A cysteine sits among valines and a methionine, with acidic side chains nearby, on a helical face of the DUF1905 domain-containing protein from Hymenobacter. This protein was the target for a ranked series of variants of a 63-residue, three-helix minibinder. Every structure and every gain or loss in binding was computed, and none was checked by experiment.

Target sequence: MRRPGERAAYPMPIELFIGDVTLERFPGKGGWTYAPLPATVAAPRSWFNQLRVSGQIDDFALENATLMPLGGGQLFLPVRAAIRKQIGKEAGDVVRLQLLCADEEAPLMVSEEDFTECLAEVPGALACYAQLPATARQAWVAWVAAAPTDEQKVARMETACQRLAAHSGPAPCLPSA

Starting binder: QINEDADVREAAEYLAARGGSIPEQTLRTWHRLTRRFLRSSGRETPQSVRDLFMRFAVMEAFQ

Predicted starting complex, target first:
Amino acid sequence: MRRPGERAAYPMPIELFIGDVTLERFPGKGGWTYAPLPATVAAPRSWFNQLRVSGQIDDFALENATLMPLGGGQLFLPVRAAIRKQIGKEAGDVVRLQLLCADEEAPLMVSEEDFTECLAEVPGALACYAQLPATARQAWVAWVAAAPTDEQKVARMETACQRLAAHSGPAPCLPSA
Amino acid sequence: QINEDADVREAAEYLAARGGSIPEQTLRTWHRLTRRFLRSSGRETPQSVRDLFMRFAVMEAFQ
Repeated sequence: MRRPGERAAYPMPIELFIGDVTLERFPGKGGWTYAPLPATVAAPRSWFNQLRVSGQIDDFALENATLMPLGGGQLFLPVRAAIRKQIGKEAGDVVRLQLLCADEEAPLMVSEEDFTECLAEVPGALACYAQLPATARQAWVAWVAAAPTDEQKVARMETACQRLAAHSGPAPCLPSA
Repeated sequence: QINEDADVREAAEYLAARGGSIPEQTLRTWHRLTRRFLRSSGRETPQSVRDLFMRFAVMEAFQ
């Protein structure tokens, strides 16, 4: 039986970024060292969702590294102490990055079963949801599913849990707030 | 194997390094929510849970 790594042709890795960046350190006690990527670096539509990269930082090979949001749409690569020791670099130093994104993962699908399983963890949320009209129930699931990234789906799910658990009064609890 | 304690500790240290502070119990709640989402989709692996949890925690801490 053929193993995945023995396929005759892989899709070409997507080159995400090649260039020099200056290592920085987050302010505050215990600030970590990171490599900020230029604001012009863009990922596909799921760029915040498990954006795994491979490649190199100087001569150190990166495998299964993850890019993280820095704010304002900018991404960064955390550079852990083991890597810094190997390449002899610290905050303020310039490193050469070569980052590749091998595959895009499919967005999470959100079913009503997924949604209600999460509500069951929060007292009162599932009971409130279950009493909603069918259109309101569908609106909640659709609202969570429509979030553009998986982490935003998680955020919408948490909001749903909080609002459905806290709801009181006669009007149906709806996602439009 | 998925390790809530390790993932929560890493997130807490990461946020503290950036001047953020999220209560430990809140981080555990977020980890469990993330894990449940990924379990229903068949994507509940240690790496996927850690990565999605961290991205969510960072987004929430600095929104």

In the starting model, the binder's second helix lay across that cysteine, Cys118, and the target's Val154 and Met157. The first helix reached the target's Trp32 and Phe76, and the third ran past its Glu151. Each step mutated the running best, which was replaced only when a variant ranked above it.

## Step 1: positions 36 and 56

Our model estimated that glutamate in place of Arg36, with arginine in place of Phe56, diminished binding. On helix 2, Arg36 had formed a salt bridge with the target's Glu121, while Phe56 on helix 3 had covered the target's Val154 and Ala155. The variant could not be placed reliably. Either charge repulsion or a charge against nonpolar surface could have been responsible.

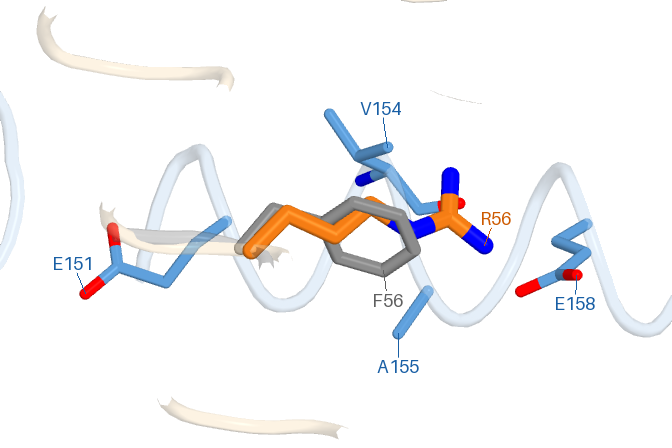
Arginine (orange) in place of Phe56 (gray), laid onto the earlier pose, with target Glu151, Val154, Ala155 and Glu158 in blue. These views use one predicted model apiece and draw its polar contacts as dashes; a bond that most other predictions lack is treated as absent in the text.

## Step 2: positions 36 and 38

The binder with tyrosine in place of Arg36 and lysine in place of Leu38 was predicted to underperform the running best. Tyrosine could not supply Arg36's positive charge, and lysine put a charge where helix 2 had touched the target's Leu108. Both were plausible costs, but no dependable pose emerged.

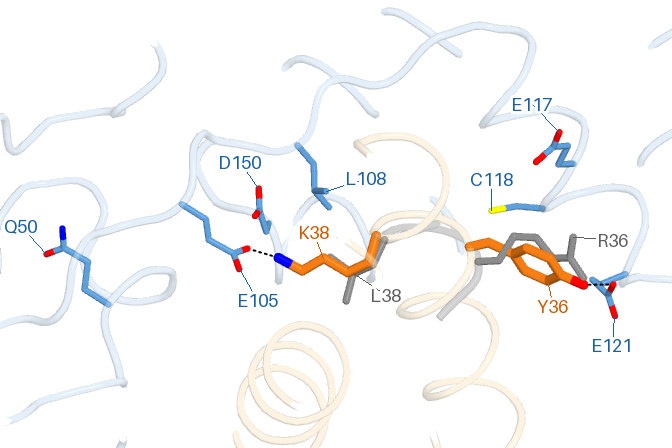
Tyrosine in place of Arg36 and lysine in place of Leu38, with target Leu108, Cys118 and Glu121.

## Step 3: position 14

On this prediction, alanine in place of Tyr14 would make binding weaker. The tyrosine, on helix 1, had rested against the target's Trp32 and Phe76. The variant's placement was uncertain, but a methyl group offers far less surface than a ring, so lost aromatic packing was the likely cause.

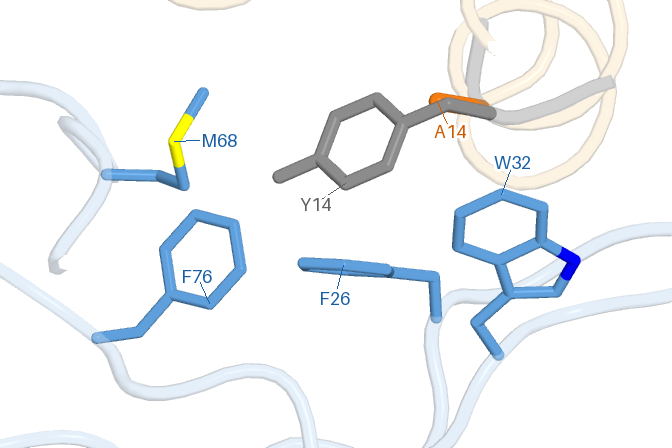
Alanine in place of Tyr14, laid onto the earlier pose, with target Trp32 and Phe76.

## Step 4: position 33

The binder was modified with isoleucine in place of Leu33, and its predicted affinity rose, making it the running best. From helix 2, both isomers touched the target's Cys118, Val154, Met157 and Glu158, so these partners did not explain the gain. Elsewhere, binder Arg32 gained a salt bridge to target Glu121, and binder Ser41 a hydrogen bond to the backbone of target Met109. Isoleucine branches closer to the backbone and may have seated the helix differently.

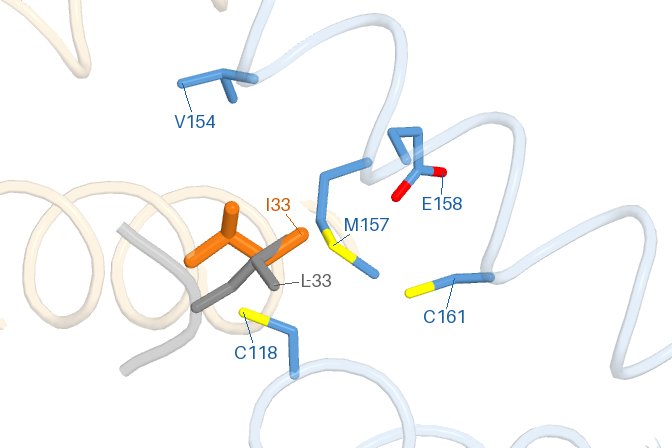
Isoleucine in place of Leu33, with target Cys118, Val154, Met157 and Glu158.

## Step 5: positions 18 and 63

Our model estimated that tyrosine in place of Arg18, with isoleucine in place of Gln63, reduced binding. Arg18 on helix 1 had only grazed the target's Pro69, Leu70 and Phe76, and the binder's terminal Gln63 had no consistent partner. With no trustworthy pose for the variant, the contacts left the loss unexplained.

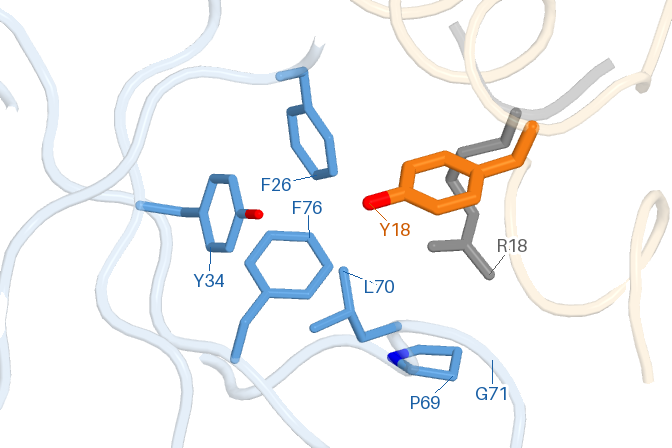
Tyrosine in place of Arg18, with target Pro69, Leu70 and Phe76.

## Step 6: positions 11 and 36

The binder with glutamate in place of Ala11 and glycine in place of Arg36 was predicted to fall far short of the running best. Ala11 on helix 1 had made no lasting contact, whereas Arg36 had paired with the target's Glu117 and Glu121. Glycine cannot form salt bridges and tends to loosen helices. That was a likely cost, though the pose was unresolved and the new glutamate may have contributed.

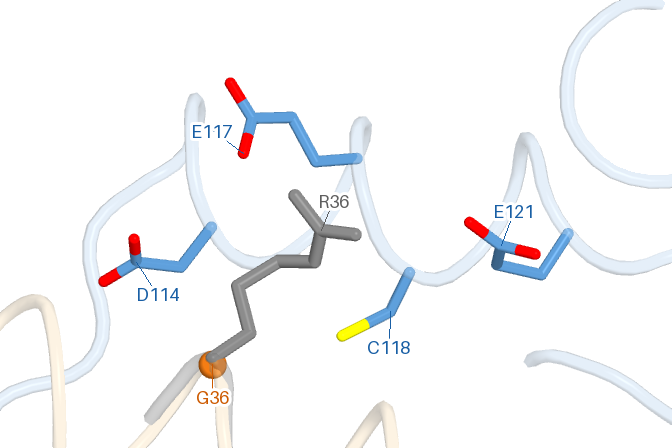
Glycine in place of Arg36, laid onto the earlier pose, with target Glu117, Cys118 and Glu121.

## Step 7: positions 11 and 37

On this prediction, valine in place of Ala11 and leucine in place of Phe37 would make binding stronger, and both were carried forward. Position 11 still had no steady partner. On helix 2, leucine kept the target's Val110, Cys118 and Val154 but gave up others, including Val144 and Met157. A wider reach evidently did not guarantee a better ranking.

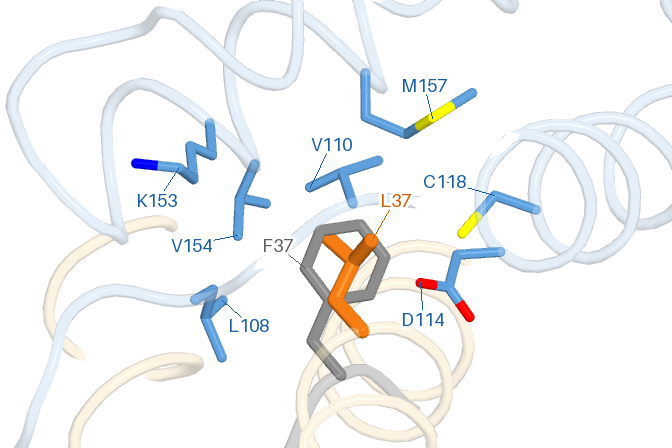
Leucine in place of Phe37, with target Val110, Cys118, Val154 and Met157.

## Step 8: positions 30 and 37

The binder received tyrosine in place of Trp30 and phenylalanine in place of Leu37, and its computed affinity fell sharply. Tyrosine, on helix 2, stayed against the target's Glu158 but lacked tryptophan's hydrogen bond to it. Phenylalanine reached more of the hydrophobic patch yet lost the target's Cys118. This step alone could not apportion the loss.

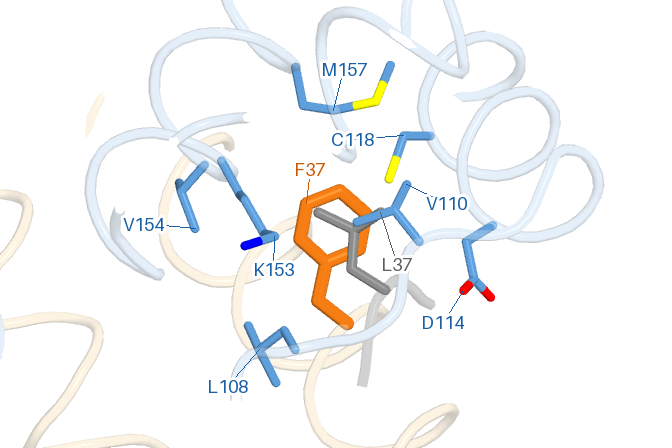
Phenylalanine in place of Leu37, with target Val110, Cys118, Val154 and Met157.

## Step 9: position 37

Our model estimated that phenylalanine in place of Leu37, on its own, greatly diminished binding. The ring again reached the target's Val144 and Met157 and lost Cys118, while binder Arg39 lost a salt bridge to target Glu117. In this setting, the larger side chain may have seated helix 2 less well. The comparison also pointed to leucine as the useful mutation in step 7.

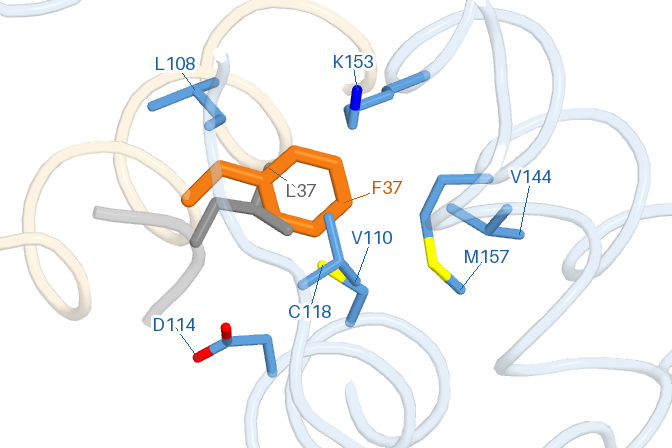
Phenylalanine in place of Leu37, with target Val110, Cys118, Val144 and Met157.

## Step 10: position 30

The binder with only tyrosine in place of Trp30 was predicted to trail the running best. Both rings lay against the target's Glu158, but only tryptophan formed a hydrogen bond with it. Losing that bond probably carried a cost when nothing compensated.

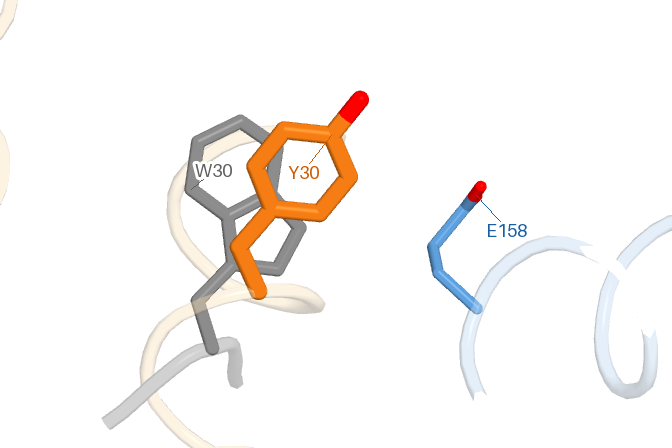
Tyrosine in place of Trp30, with target Glu158.

## Step 11: positions 18 and 43

On this prediction, isoleucine in place of Arg18 and histidine in place of Arg43 would make binding much weaker. Arg18 had touched the target's Phe26 and hydrogen-bonded to its Leu70 backbone. Arg43, in the loop after helix 2, had formed salt bridges with the target's Glu105 and Asp150 and a hydrogen bond to its Ala106 backbone. Neither replacement held a contact, presumably for want of arginine's length and charged tip.

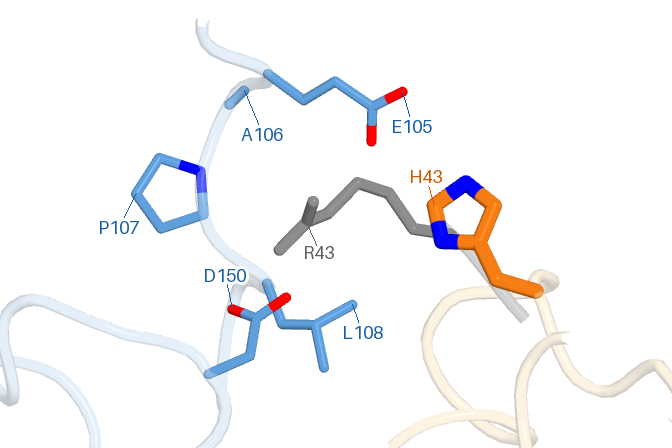
Histidine in place of Arg43, with target Glu105, Ala106 and Asp150.

## Step 12: positions 30 and 55

The binder was altered with tyrosine in place of Trp30 and glutamine in place of Arg55, and its modelled affinity dropped steeply. The hydrogen bond to target Glu158 disappeared again. On helix 3, glutamine kept the target's Gln50 and added its Thr66 and Met68, but binder Arg43 now lay near target Arg52. Repulsion between those positive charges may have deepened the loss.

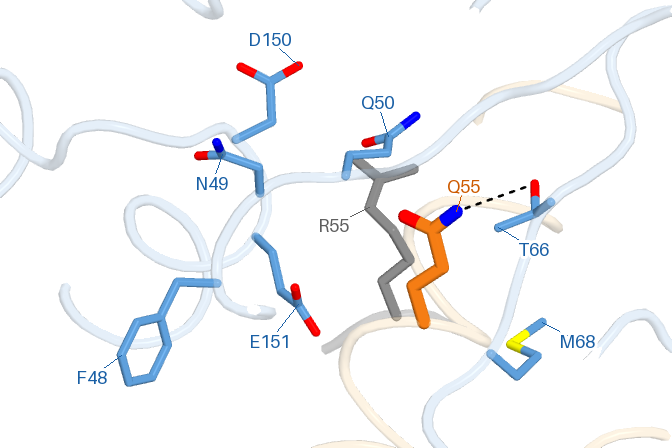
Glutamine in place of Arg55, with target Gln50, Thr66, Met68 and Glu151.

## Step 13: position 33

Our model estimated that glutamine in place of Ile33 severely weakened binding. Isoleucine had nestled against the target's Cys118 and Met157, which glutamine merely brushed. Binder Trp30 also lost target Glu158, and binder Leu37 lost target Val110. A polar amide apparently suited this sulfur-rich, nonpolar spot poorly and unsettled its neighbours.

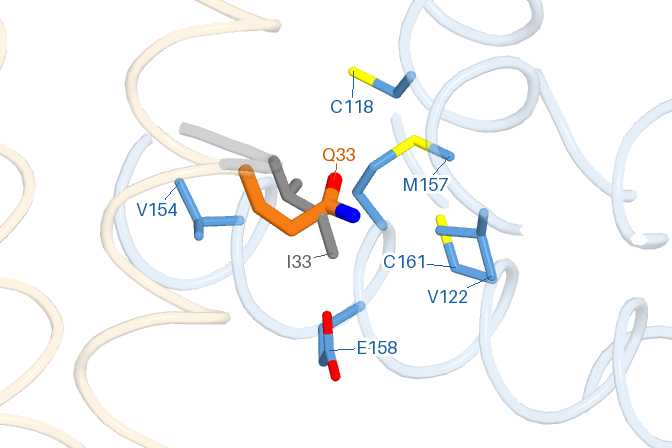
Glutamine in place of Ile33, with target Cys118, Met157, Glu158 and Cys161.

## Step 14: positions 30 and 56

The binder with tyrosine in place of Trp30 and valine in place of Phe56 was predicted to outbind the running best, and replaced it. The pose shifted. Valine kept the target's Val154 and traded its Ala155 for Glu151, while binder Tyr30 and Ile33 each met target Val154 and Glu158. Because tyrosine alone had ranked worse in step 10, valine made the difference here, perhaps by leaving room for the helices to resettle.

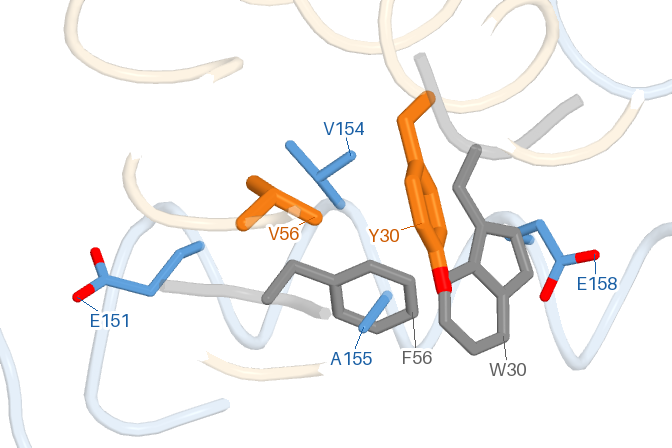
Valine in place of Phe56 and tyrosine in place of Trp30, with target Glu151, Val154, Ala155 and Glu158.

## Step 15: positions 40 and 55

On this prediction, phenylalanine in place of Ser40 and glycine in place of Arg55 would make binding far weaker. Ser40 on helix 2 had hydrogen-bonded to the target's Asp114, and Arg55 had by now formed a salt bridge with target Glu151. No reliable pose was found, but neither new side chain could have supplied those interactions.

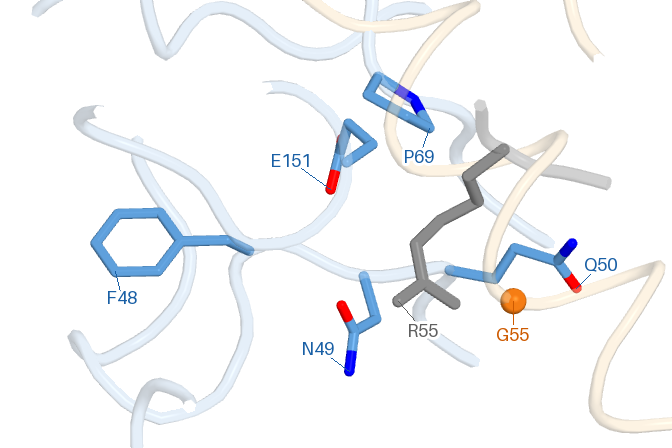
Glycine in place of Arg55, laid onto the earlier pose, with target Gln50, Pro69 and Glu151.

## Step 16: positions 19 and 40

The binder took serine in place of Gly19 and histidine in place of Ser40, and its expected affinity fell a long way. Gly19, in a loop, had no regular target partner, and the variant's placement was uncertain. A second bulky replacement for Ser40 suggested crowding beside target Asp114, although losing glycine could also have strained the loop.

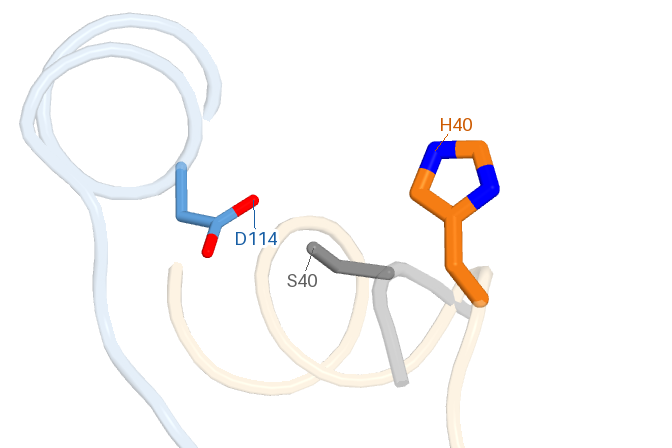
Histidine in place of Ser40, laid onto the earlier pose, with target Asp114.

## Step 17: positions 37 and 41

Our model estimated that phenylalanine in place of Leu37, with asparagine in place of Ser41, boosted binding, and both were kept. The pose shifted again, and the ring now reached the target's Cys118 along with Val144, Val154 and Met157. Further along helix 2, serine had only skimmed the target's Leu108 and Met109, whereas asparagine leaned on the former and hydrogen-bonded to the latter's backbone. The contrast with step 9 could have reflected asparagine, the mutations from step 14, or both.

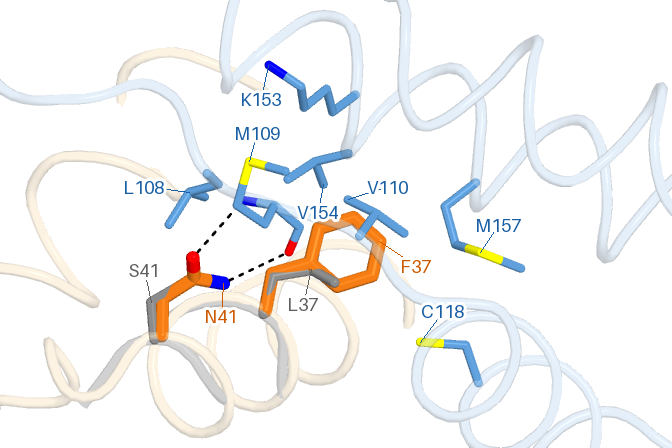
Phenylalanine in place of Leu37 and asparagine in place of Ser41, with the old binder laid onto the new pose beside target Leu108, Met109, Cys118 and Met157.

## What the predictions favored

The design from step 17 was the best overall and ranked far above the start, differing from it by Val11, Tyr30, Ile33, Asn41 and Val56. Its interface was predicted with confidence.

Final binder: QINEDADVREVAEYLAARGGSIPEQTLRTYHRITRRFLRSNGRETPQSVRDLFMRVAVMEAFQ

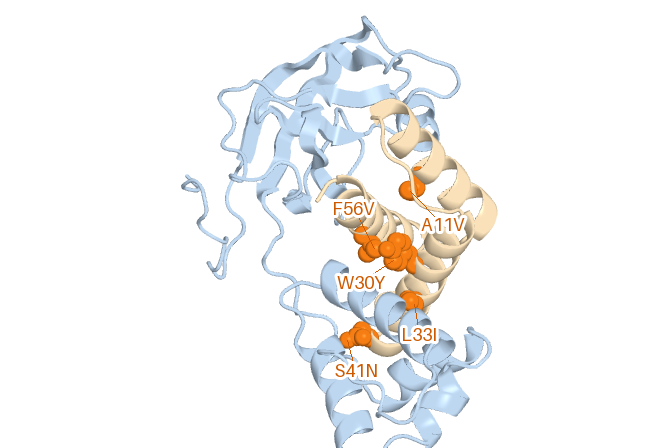
The whole final complex, with the target pale blue, the binder pale orange and side chains that differ from the start as orange spheres.

The predictions favored a nonpolar centre on helix 2, facing the target's Cys118, Val154 and Met157. Isoleucine served best at binder position 33, while the choice of leucine or phenylalanine at 37 depended on the surrounding sequence. Tyrosine at 30 was favored in company with a compact valine at 56, and an aromatic ring at 14 suited the target's Trp32 and Phe76.

Around that centre, the favored binder met the target's acidic side chains with arginines at 36, 43 and 55 and a small hydrogen-bonding serine at 40. Its Arg18 and Asn41 bonded to the target's backbone. These positions were changed only in paired mutations, so their individual worth was less certain. The predictions argued against a polar amide at 33 or losing the ring at 14 and, more tentatively, against bulk at 40, a positive charge at 38 or 56, or removing those arginines.